# Side-chain replacements in a minibinder for an AMIN-like domain protein

Target, an AMIN-like domain-containing (lipo)protein from Micrococcaceae: MTNIRTGRHTCFDRMVLDLNGNPAGYSVKYVSELTGIGSGKEVSTTGGARLEILLKAGASPSYNPGATVKTLNYQTFRQQVWLGSFEGQTKVGMSTRARLPMRVFVLSGPDQGSRLVIDVAHYWY

Starting minibinder, 65 residues: GLKIKRKDGKIEMTFDTPEEAERMWNLLLREFSKMPDVRALIIEIGNKVEVEVRPKTKKDKEEDQ

Modelled complex:
Amino acid sequence: MTNIRTGRHTCFDRMVLDLNGNPAGYSVKYVSELTGIGSGKEVSTTGGARLEILLKAGASPSYNPGATVKTLNYQTFRQQVWLGSFEGQTKVGMSTRARLPMRVFVLSGPDQGSRLVIDVAHYWY
Amino acid sequence: GLKIKRKDGKIEMTFDTPEEAERMWNLLLREFSKMPDVRALIIEIGNKVEVEVRPKTKKDKEEDQ
């Protein structure tokens, strides 16, 4: 994993994890609390719901997550949370306004890399 | 083709491709938006779509205003 990007779209907020190759696996699910990958310690977040993103790929040595908690104040995304990278795995959190419909998929590229995409709808509609 | 499974009060649909699953996710989101008395949680992961439907609570209706 080389980067985390977020963006606003008309009907959803999007989070992208940029990868150097195809991911060996991933898990994205709503959880009651976000915990650090090694420590297991909870990180408090705002918002009515929390997504746990677990990626079977380590963070690049050159990747700097910055602050542990980044406030986004998007229509749905509230706080992006760095939960760590350990033994070839990376854990990231995203708190959201509510427990909303979401989708997760992988796109090929750029080059030999890939992108794990997580979209969370603005409403149930 | 499409396989459908009922699991713990949820409906799980498995498609041949993620693109088919994405189209279903969008369709279901749009169709449930027309149903004012229900709340639907629609989750797509890869080639699978999972749907959980419940009646809206009083709190849900207040949040929708």
């Amino acid at each position: 994993m080389t980067n985390i990007r977020t963006g606003r779209h008309t009907c959803f907020d999007r989070m992208v994890l940029d990868l150097n190759g195809n991911p060996a696996g991933y898990s994205v699910k709503y959880v009651s609390e976000l915990t650090g990958i090694g420590s297991g310690k909870e990180v408090s977040t705002t918002g009515g719901a929390r997504l746990e993103i677990l990626l079977k790929a380590g963070a690049s040595p050159s990747y700097n997550p910055g602050a542990t908690v980044k406030t986004l104040n998007y229509q749905t995304f509230r706080q992006q949370v760095w939960l760590g990278s350990f033994e070839g795995q990376t854990k990231v959190g995203m708190s959201t306004r509510a427990r909303l419909p979401m989708r997760v998929f992988v796109l090929s590229g750029p080059d030999q890399g890939s992108r794990l995409v997580i979209d969370v709808a603005h409403y149930w509609y | 083709g499409l396989k459908i499974k009922r699991k713990d009060g949820k409906i799980e649909m498995t498609f041949d491709t993620p693109e088919e699953a994405e189209r279903m996710w969008n369709l279901l989101l749009r169709e449930f938006s027309k149903m004012p008395d229900v709340r639907a949680l629609i989750i797509e992961i890869g080639n699978k779509v999972e749907v959980e439907v419940r009646p809206k609570t009083k709190k849900d209706k207040e949040e929708d205003q």

The site centers on the target strand running from Met102 to Phe105. The binder's third strand pairs with it through backbone hydrogen bonds, while its first helix lies against target Pro101, Arg103, Trp124 and Tyr125. All structures are models, and every verdict on binding comes from a computed assessment of the interface, not from measurement. Each candidate is built from and compared with the parent, the best design up to that point.

## 1. I43L

Binder Ile43, in the third strand, rests against target Met102. The modelled interface deteriorates with leucine, and the binder can no longer be placed reliably. Isoleucine's β-branched shape favors strand geometry, which may be what its isomer fails to supply.

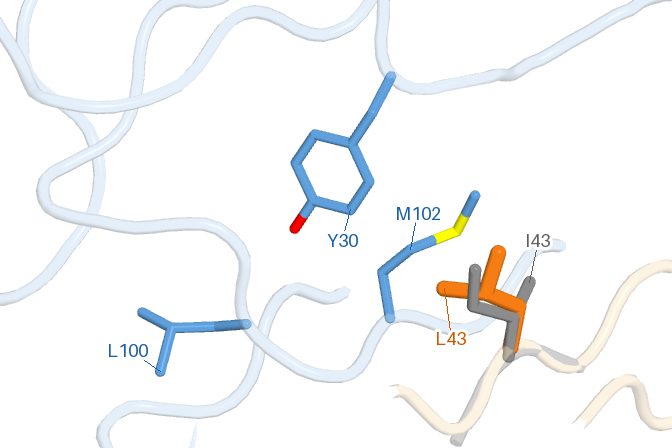
I43L beside target Tyr30, Leu100 and Met102, with the old side chain in gray, the new one in orange and target residues in blue. In every panel, a dashed line is a polar contact in that particular model; the text goes by what most predictions agree on, which may be fewer bonds.

## 2. R39W

Binder Arg39, also in the third strand, lies against target Trp124. Predicted affinity holds steady, and the parent is retained. The new tryptophan keeps that contact, suggesting that one flat group can stand in for another. Elsewhere, binder Glu63 gains a hydrogen bond involving backbone with target Arg97, while binder Lys10 comes near the like-charged target Arg99.

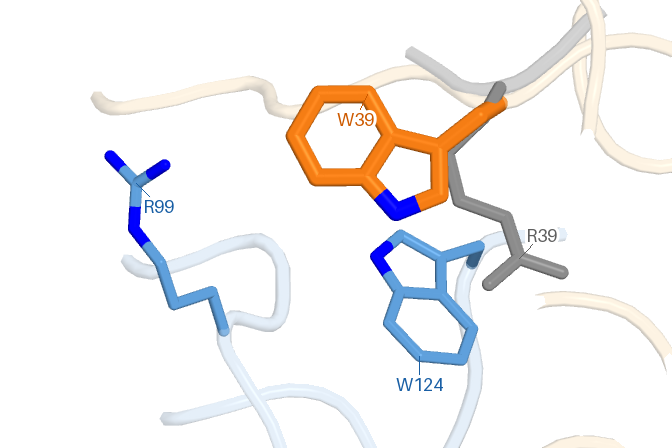
R39W with target Arg99 and Trp124.

## 3. I45F

Binder Ile45 meets target Tyr26 and Val104 near the end of the paired strand. Phenylalanine is predicted to diminish binding. No dependable bound arrangement emerges, perhaps because a rigid ring is too bulky for this hydrophobic patch.

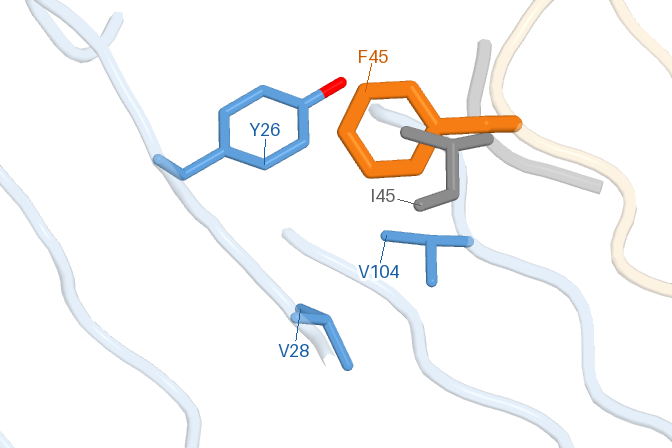
I45F with target Tyr26, Val28 and Val104.

## 4. R39K

Lysine preserves the charge of binder Arg39, the neighbor of target Trp124. The predicted effect is negative, and the binder's placement becomes uncertain. Since tryptophan is tolerated here and lysine is not, a planar group able to lie against the target's indole probably matters more than positive charge.

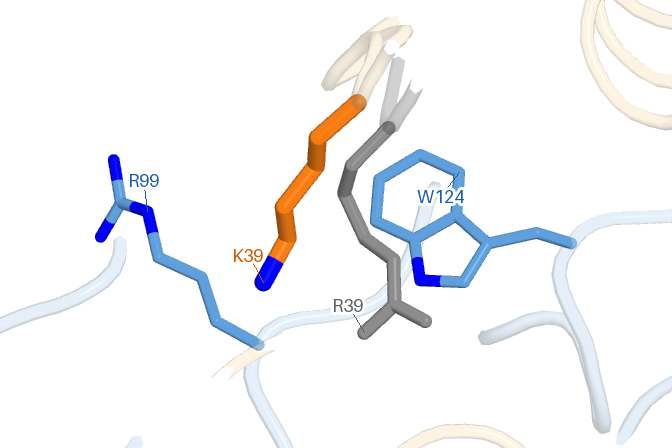
R39K with target Arg99 and Trp124.

## 5. W25M+S33Y+L41A+G46V

Binder Trp25 contacts target Pro101, Met102, Arg103 and Ala121, and hydrogen-bonds to the Met102 backbone. Binder Ser33 touches target Tyr125, binder Leu41 covers target Arg99 and Leu100, and binder Gly46 shares a backbone hydrogen bond with target Val104.

The set is predicted to destabilize the complex severely, leaving no credible docking. Losing the indole's broad surface and hydrogen-bond donor is a plausible cause, but the replacements cannot be judged separately.

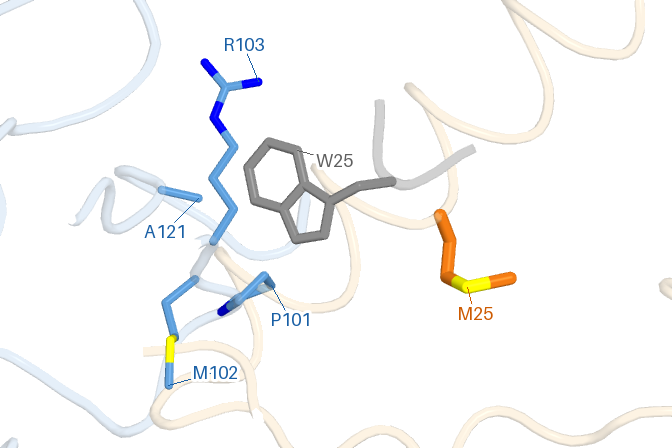
W25M with target Pro101, Met102, Arg103 and Ala121, the candidate superimposed on the parent's pose.

## 6. A40I

Binder Ala40 only grazes target Pro101 and Trp124. With isoleucine, predicted affinity falls and the model settles on no trustworthy complex. Such faint original contacts explain little, although a larger side chain might crowd the binder's own fold or the nearby target surface.

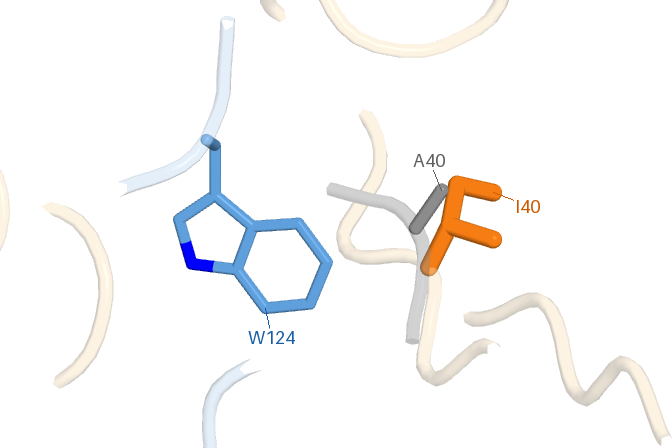
A40I with target Trp124.

## 7. W25V+L41S+I42M+E44Q

Binder Trp25 spans target Pro101 through Arg103 and Ala121, and binder Leu41 meets target Arg99 and Leu100. Binder Ile42 and Glu44 pair with the target backbone at Met102, with Glu44 also bonding to Val104 and lying along Arg103.

The modelled interface deteriorates sharply, and no binding mode is well supported. As in candidate 5, positions 25 and 41 both shrink, so lost hydrophobic surface is a reasonable suspect, though no replacement is isolated.

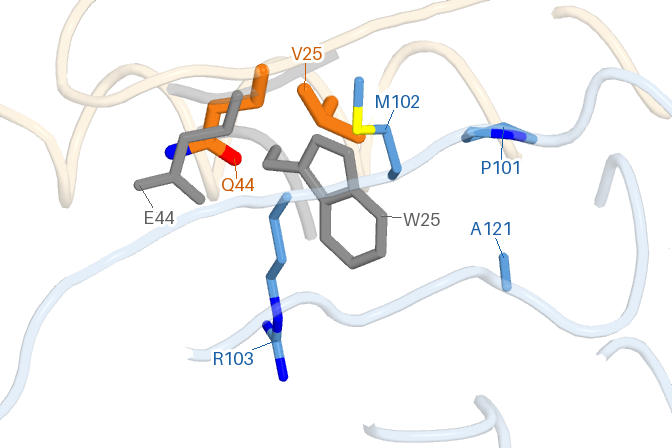
E44Q and W25V with target Pro101, Met102, Arg103 and Ala121.

## 8. F32R

Binder Phe32, in the first helix, brushes target Tyr125. The predicted effect is neutral, so the parent stays. Arginine reaches target Trp124 and hydrogen-bonds to its backbone, and binder Glu63 gains a salt bridge with target Arg97. These exposed polar contacts may do little more than repay the cost of displacing water.

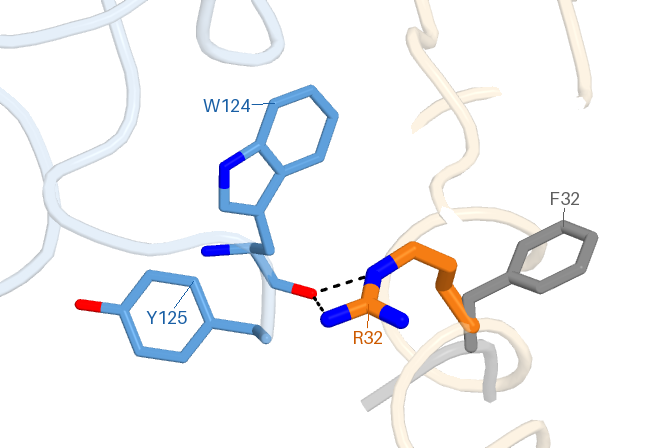
F32R with target Trp124 and Tyr125.

## 9. K34A+R39E+E44L+G46D

Binder Lys34 is marginally in contact with target Tyr125, and binder Arg39 rests on target Trp124. Binder Glu44 pairs with target Met102 and Val104 beside Arg103, and binder Gly46 also bonds to Val104.

Together the replacements are predicted to diminish binding, and the binder's position is left unresolved. Removing the arginine or giving Gly46 a side chain could contribute, but their shares are unknown.

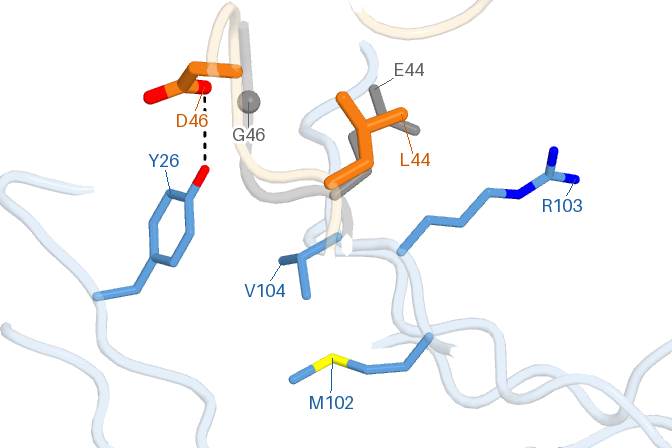
E44L and G46D with target Tyr26, Met102, Arg103 and Val104.

## 10. I42P

Binder Ile42 contributes a backbone hydrogen bond to target Met102. The modelled interface improves, and this candidate becomes the parent. Proline keeps the bond and adds contact with target Pro101. Although it lacks an amide hydrogen and often disrupts strands, its carbonyl can still accept a hydrogen bond. The ring may also hold the backbone in a shape suited to pairing.

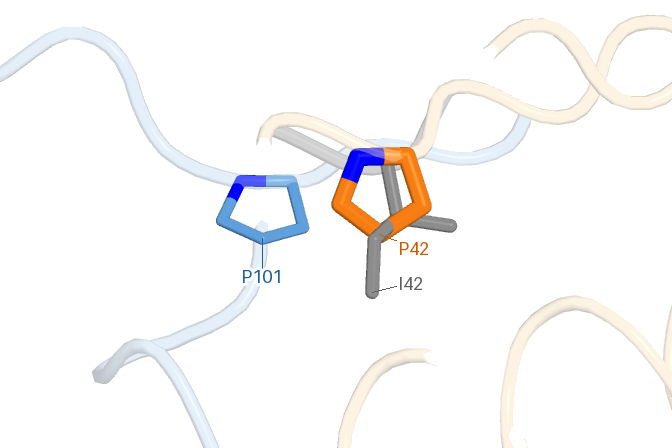
I42P with target Pro101.

## 11. L29F

In the new parent, binder Leu29 sits against target Pro101. Phenylalanine is predicted to destabilize the complex. The ring keeps Pro101 and also reaches target Ala121, Tyr123 and Tyr125, so the contacts alone do not explain the loss. Its bulk may disturb how the helix is seated.

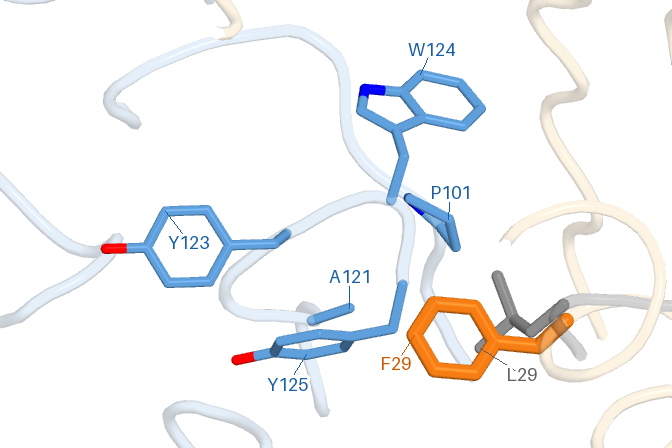
L29F with target Pro101, Ala121, Tyr123, Trp124 and Tyr125.

## 12. I45T

Threonine retains the β-branching of binder Ile45, which touches target Tyr26 and Val104. Predicted affinity falls. Both contacts persist, but a smaller side chain bearing a hydroxyl probably buries less nonpolar surface and suits this patch less well.

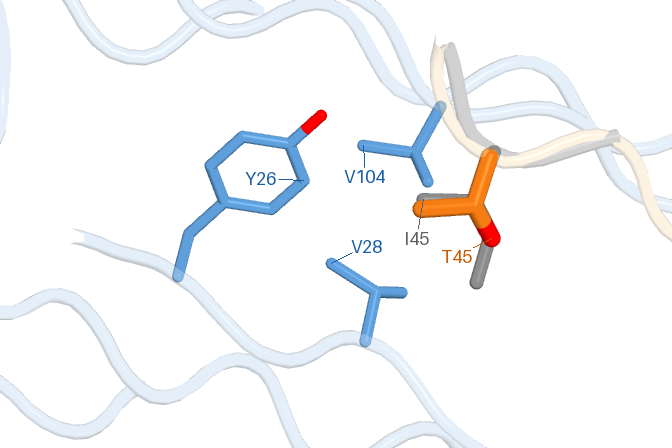
I45T with target Tyr26, Val28 and Val104.

## 13. E22D

Binder Glu22, in the first helix, lies against target Arg103 and forms a salt bridge with it. The shorter acid is predicted to boost binding and is carried forward. Asp22 keeps the salt bridge without the packing, while binder Glu44 loses a salt bridge it makes to Arg103 in the parent. The contacts offer no clear reason for the gain, though a less flexible side chain may be easier to fix in place.

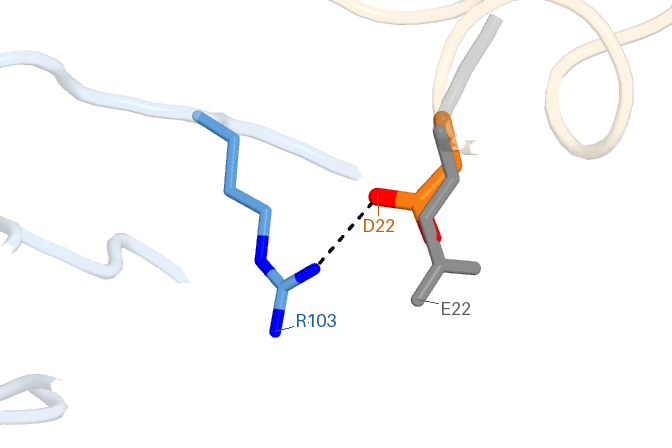
E22D with target Arg103.

## 14. N26D+S33G+A40S+E44M

Binder Asn26 and Ala40 lightly touch target Arg103 and Trp124, respectively. Binder Ser33 contacts target Tyr125 and hydrogen-bonds to its backbone. Binder Glu44 pairs with target Met102 and Val104 and runs along Arg103.

Predicted affinity rises, and all four replacements enter the parent. Met44 preserves the pairing and the Arg103 contact. Asp26 has no persistent partner, Ser40 still skims Trp124, and Gly33 only brushes Trp124 and Tyr125. Binder Leu29 gains contact with both aromatics, while binder Leu41 loses its contact with Trp124. The helix may sit more snugly, or methionine may suit the nonpolar stem of Arg103, but no single replacement can be credited.

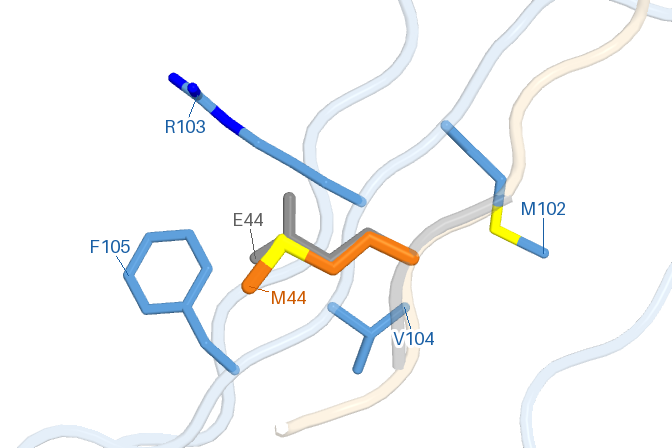
E44M with target Met102, Arg103, Val104 and Phe105.

## 15. L29V

Binder Leu29 now touches target Pro101, Trp124 and Tyr125. Valine leaves the modelled interface about as good as before and is not adopted. It keeps Pro101 and Tyr125 but loses Trp124. Taken with L29F, this suggests that the position accepts a smaller aliphatic group more readily than an aromatic one.

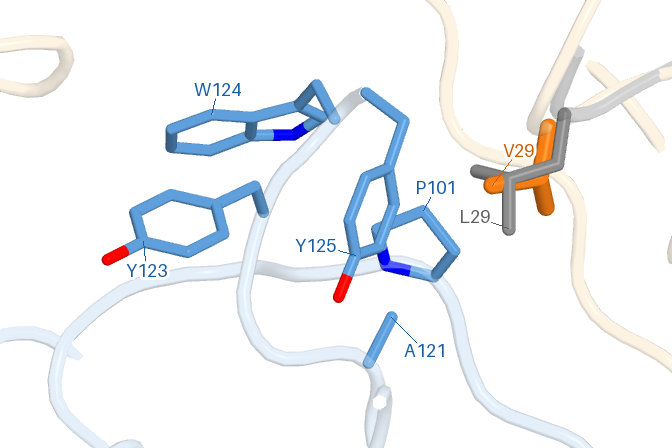
L29V with target Pro101, Ala121, Tyr123, Trp124 and Tyr125.

## 16. L41R+M44E+G46R+E63K

Binder Leu41 covers target Arg99, Leu100 and Pro101. Binder Met44 and Gly46 pair with the target strand, Met44 also touching Arg103, and binder Glu63 in the second helix meets target Trp124.

The predicted effect is strongly negative, with no convincing bound structure. Added positive charge near an arginine-rich target surface could be repulsive, and a hydrophobic side chain is lost at position 41. These possibilities cannot be separated.

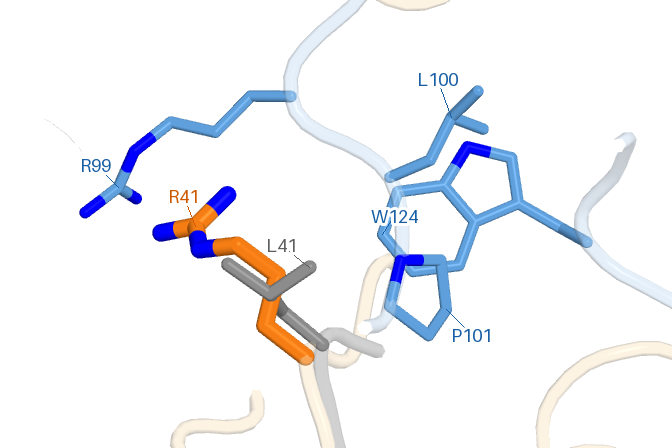
L41R with target Arg99, Leu100, Pro101 and Trp124.

## 17. L29F+R39L+L41A+I45Y

Binder Leu29 contacts target Pro101, Trp124 and Tyr125, and binder Arg39 also meets Trp124. Binder Leu41 lies over target Arg99 through Pro101, and binder Ile45 against target Tyr26 and Val104.

Predicted affinity falls steeply, and the complex cannot be modelled with confidence. Rings at positions 29 and 45 were each unfavorable in earlier parents, so several penalties may combine here.

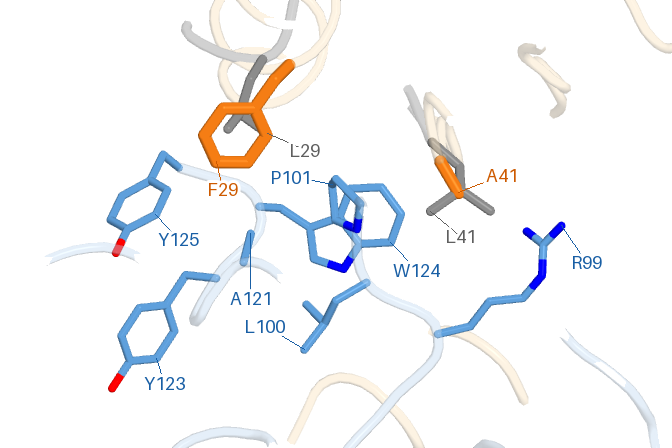
L29F and L41A with target Arg99, Leu100, Pro101, Ala121, Tyr123, Trp124 and Tyr125.

## 18. I45L

Leucine matches the size of binder Ile45, the partner of target Tyr26 and Val104. Predicted binding is essentially unchanged, and the parent stands. Leu45 keeps Val104 but loses Tyr26. Given the phenylalanine and threonine results, moderate size and nonpolar character seem to matter more here than branching.

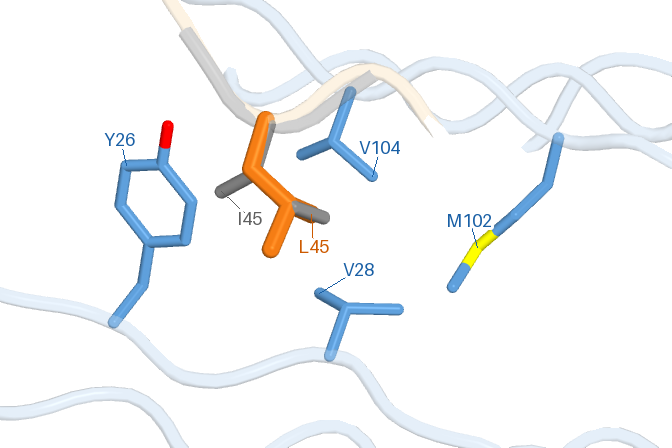
I45L with target Tyr26, Val28, Met102 and Val104.

## 19. M44Y

Binder Met44 pairs with the backbone of target Met102 and Val104 and lies along Arg103. Tyrosine is predicted to destabilize the complex greatly. The same hydrogen bonds and Arg103 contact remain, so they do not account for the drop. A stiff ring may fit beside the arginine less well than a flexible chain.

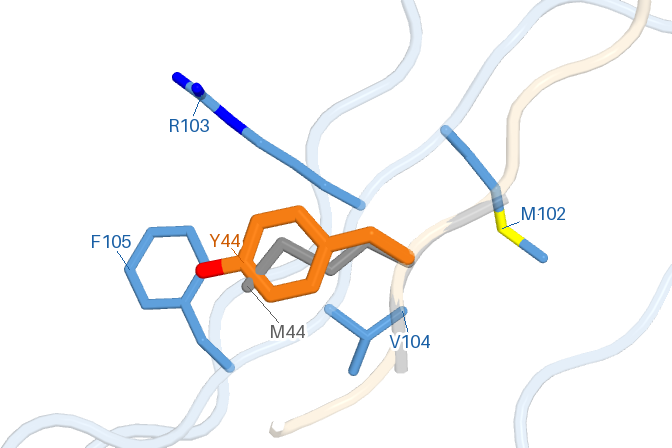
M44Y with target Met102, Arg103, Val104 and Phe105.

## The final design and what the target favors

The best design overall is candidate 14, which carries E22D+N26D+S33G+A40S+I42P+E44M. Its interface is modelled with confidence, and its predicted binding is far better than that of the starting minibinder.

Final sequence: GLKIKRKDGKIEMTFDTPEEADRMWDLLLREFGKMPDVRSLPIMIGNKVEVEVRPKTKKDKEEDQ

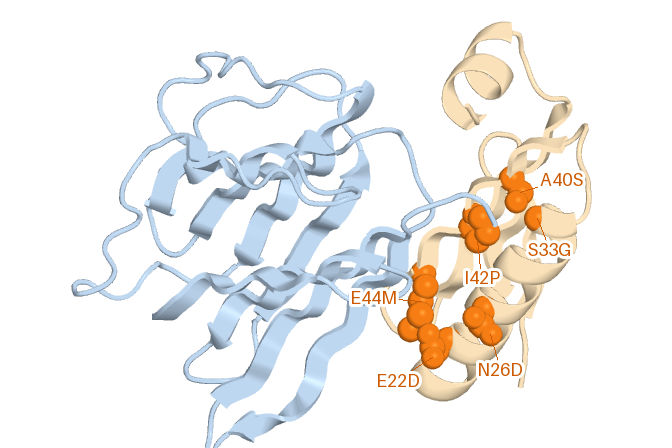
The whole final complex, with the target in pale blue, the binder in pale orange and the side chains that differ from the start as orange spheres.

The predictions favor a binder strand that pairs with target Met102 and Val104 through the backbone of positions 42, 44 and 46. Proline is preferred to isoleucine at 42, where it also meets target Pro101. Position 43 prefers isoleucine to leucine and rests on target Tyr30 and Met102. Position 44 accommodates flexible methionine beside target Arg103, and 45 takes isoleucine or leucine against target Val104.

Around this strand, the models favor aspartate at binder position 22 for the Arg103 salt bridge, leucine or valine at 29 over Pro101 and Tyr125, and a planar arginine or tryptophan at 39 against Trp124, which binder Glu63 also touches. Small residues appear to suit position 40. Binder Trp25, Leu41 and Gly46 are best kept: every candidate that changes them fares worse in prediction, although none is tested alone.

The predictions argue against aromatic rings at binder positions 29, 44 and 45, threonine at 45, lysine at 39 and isoleucine at 40, and more tentatively against added positive charge near the target's arginines. Extra contacts do not by themselves raise predicted affinity at this site, where side-chain size and shape appear to count for more.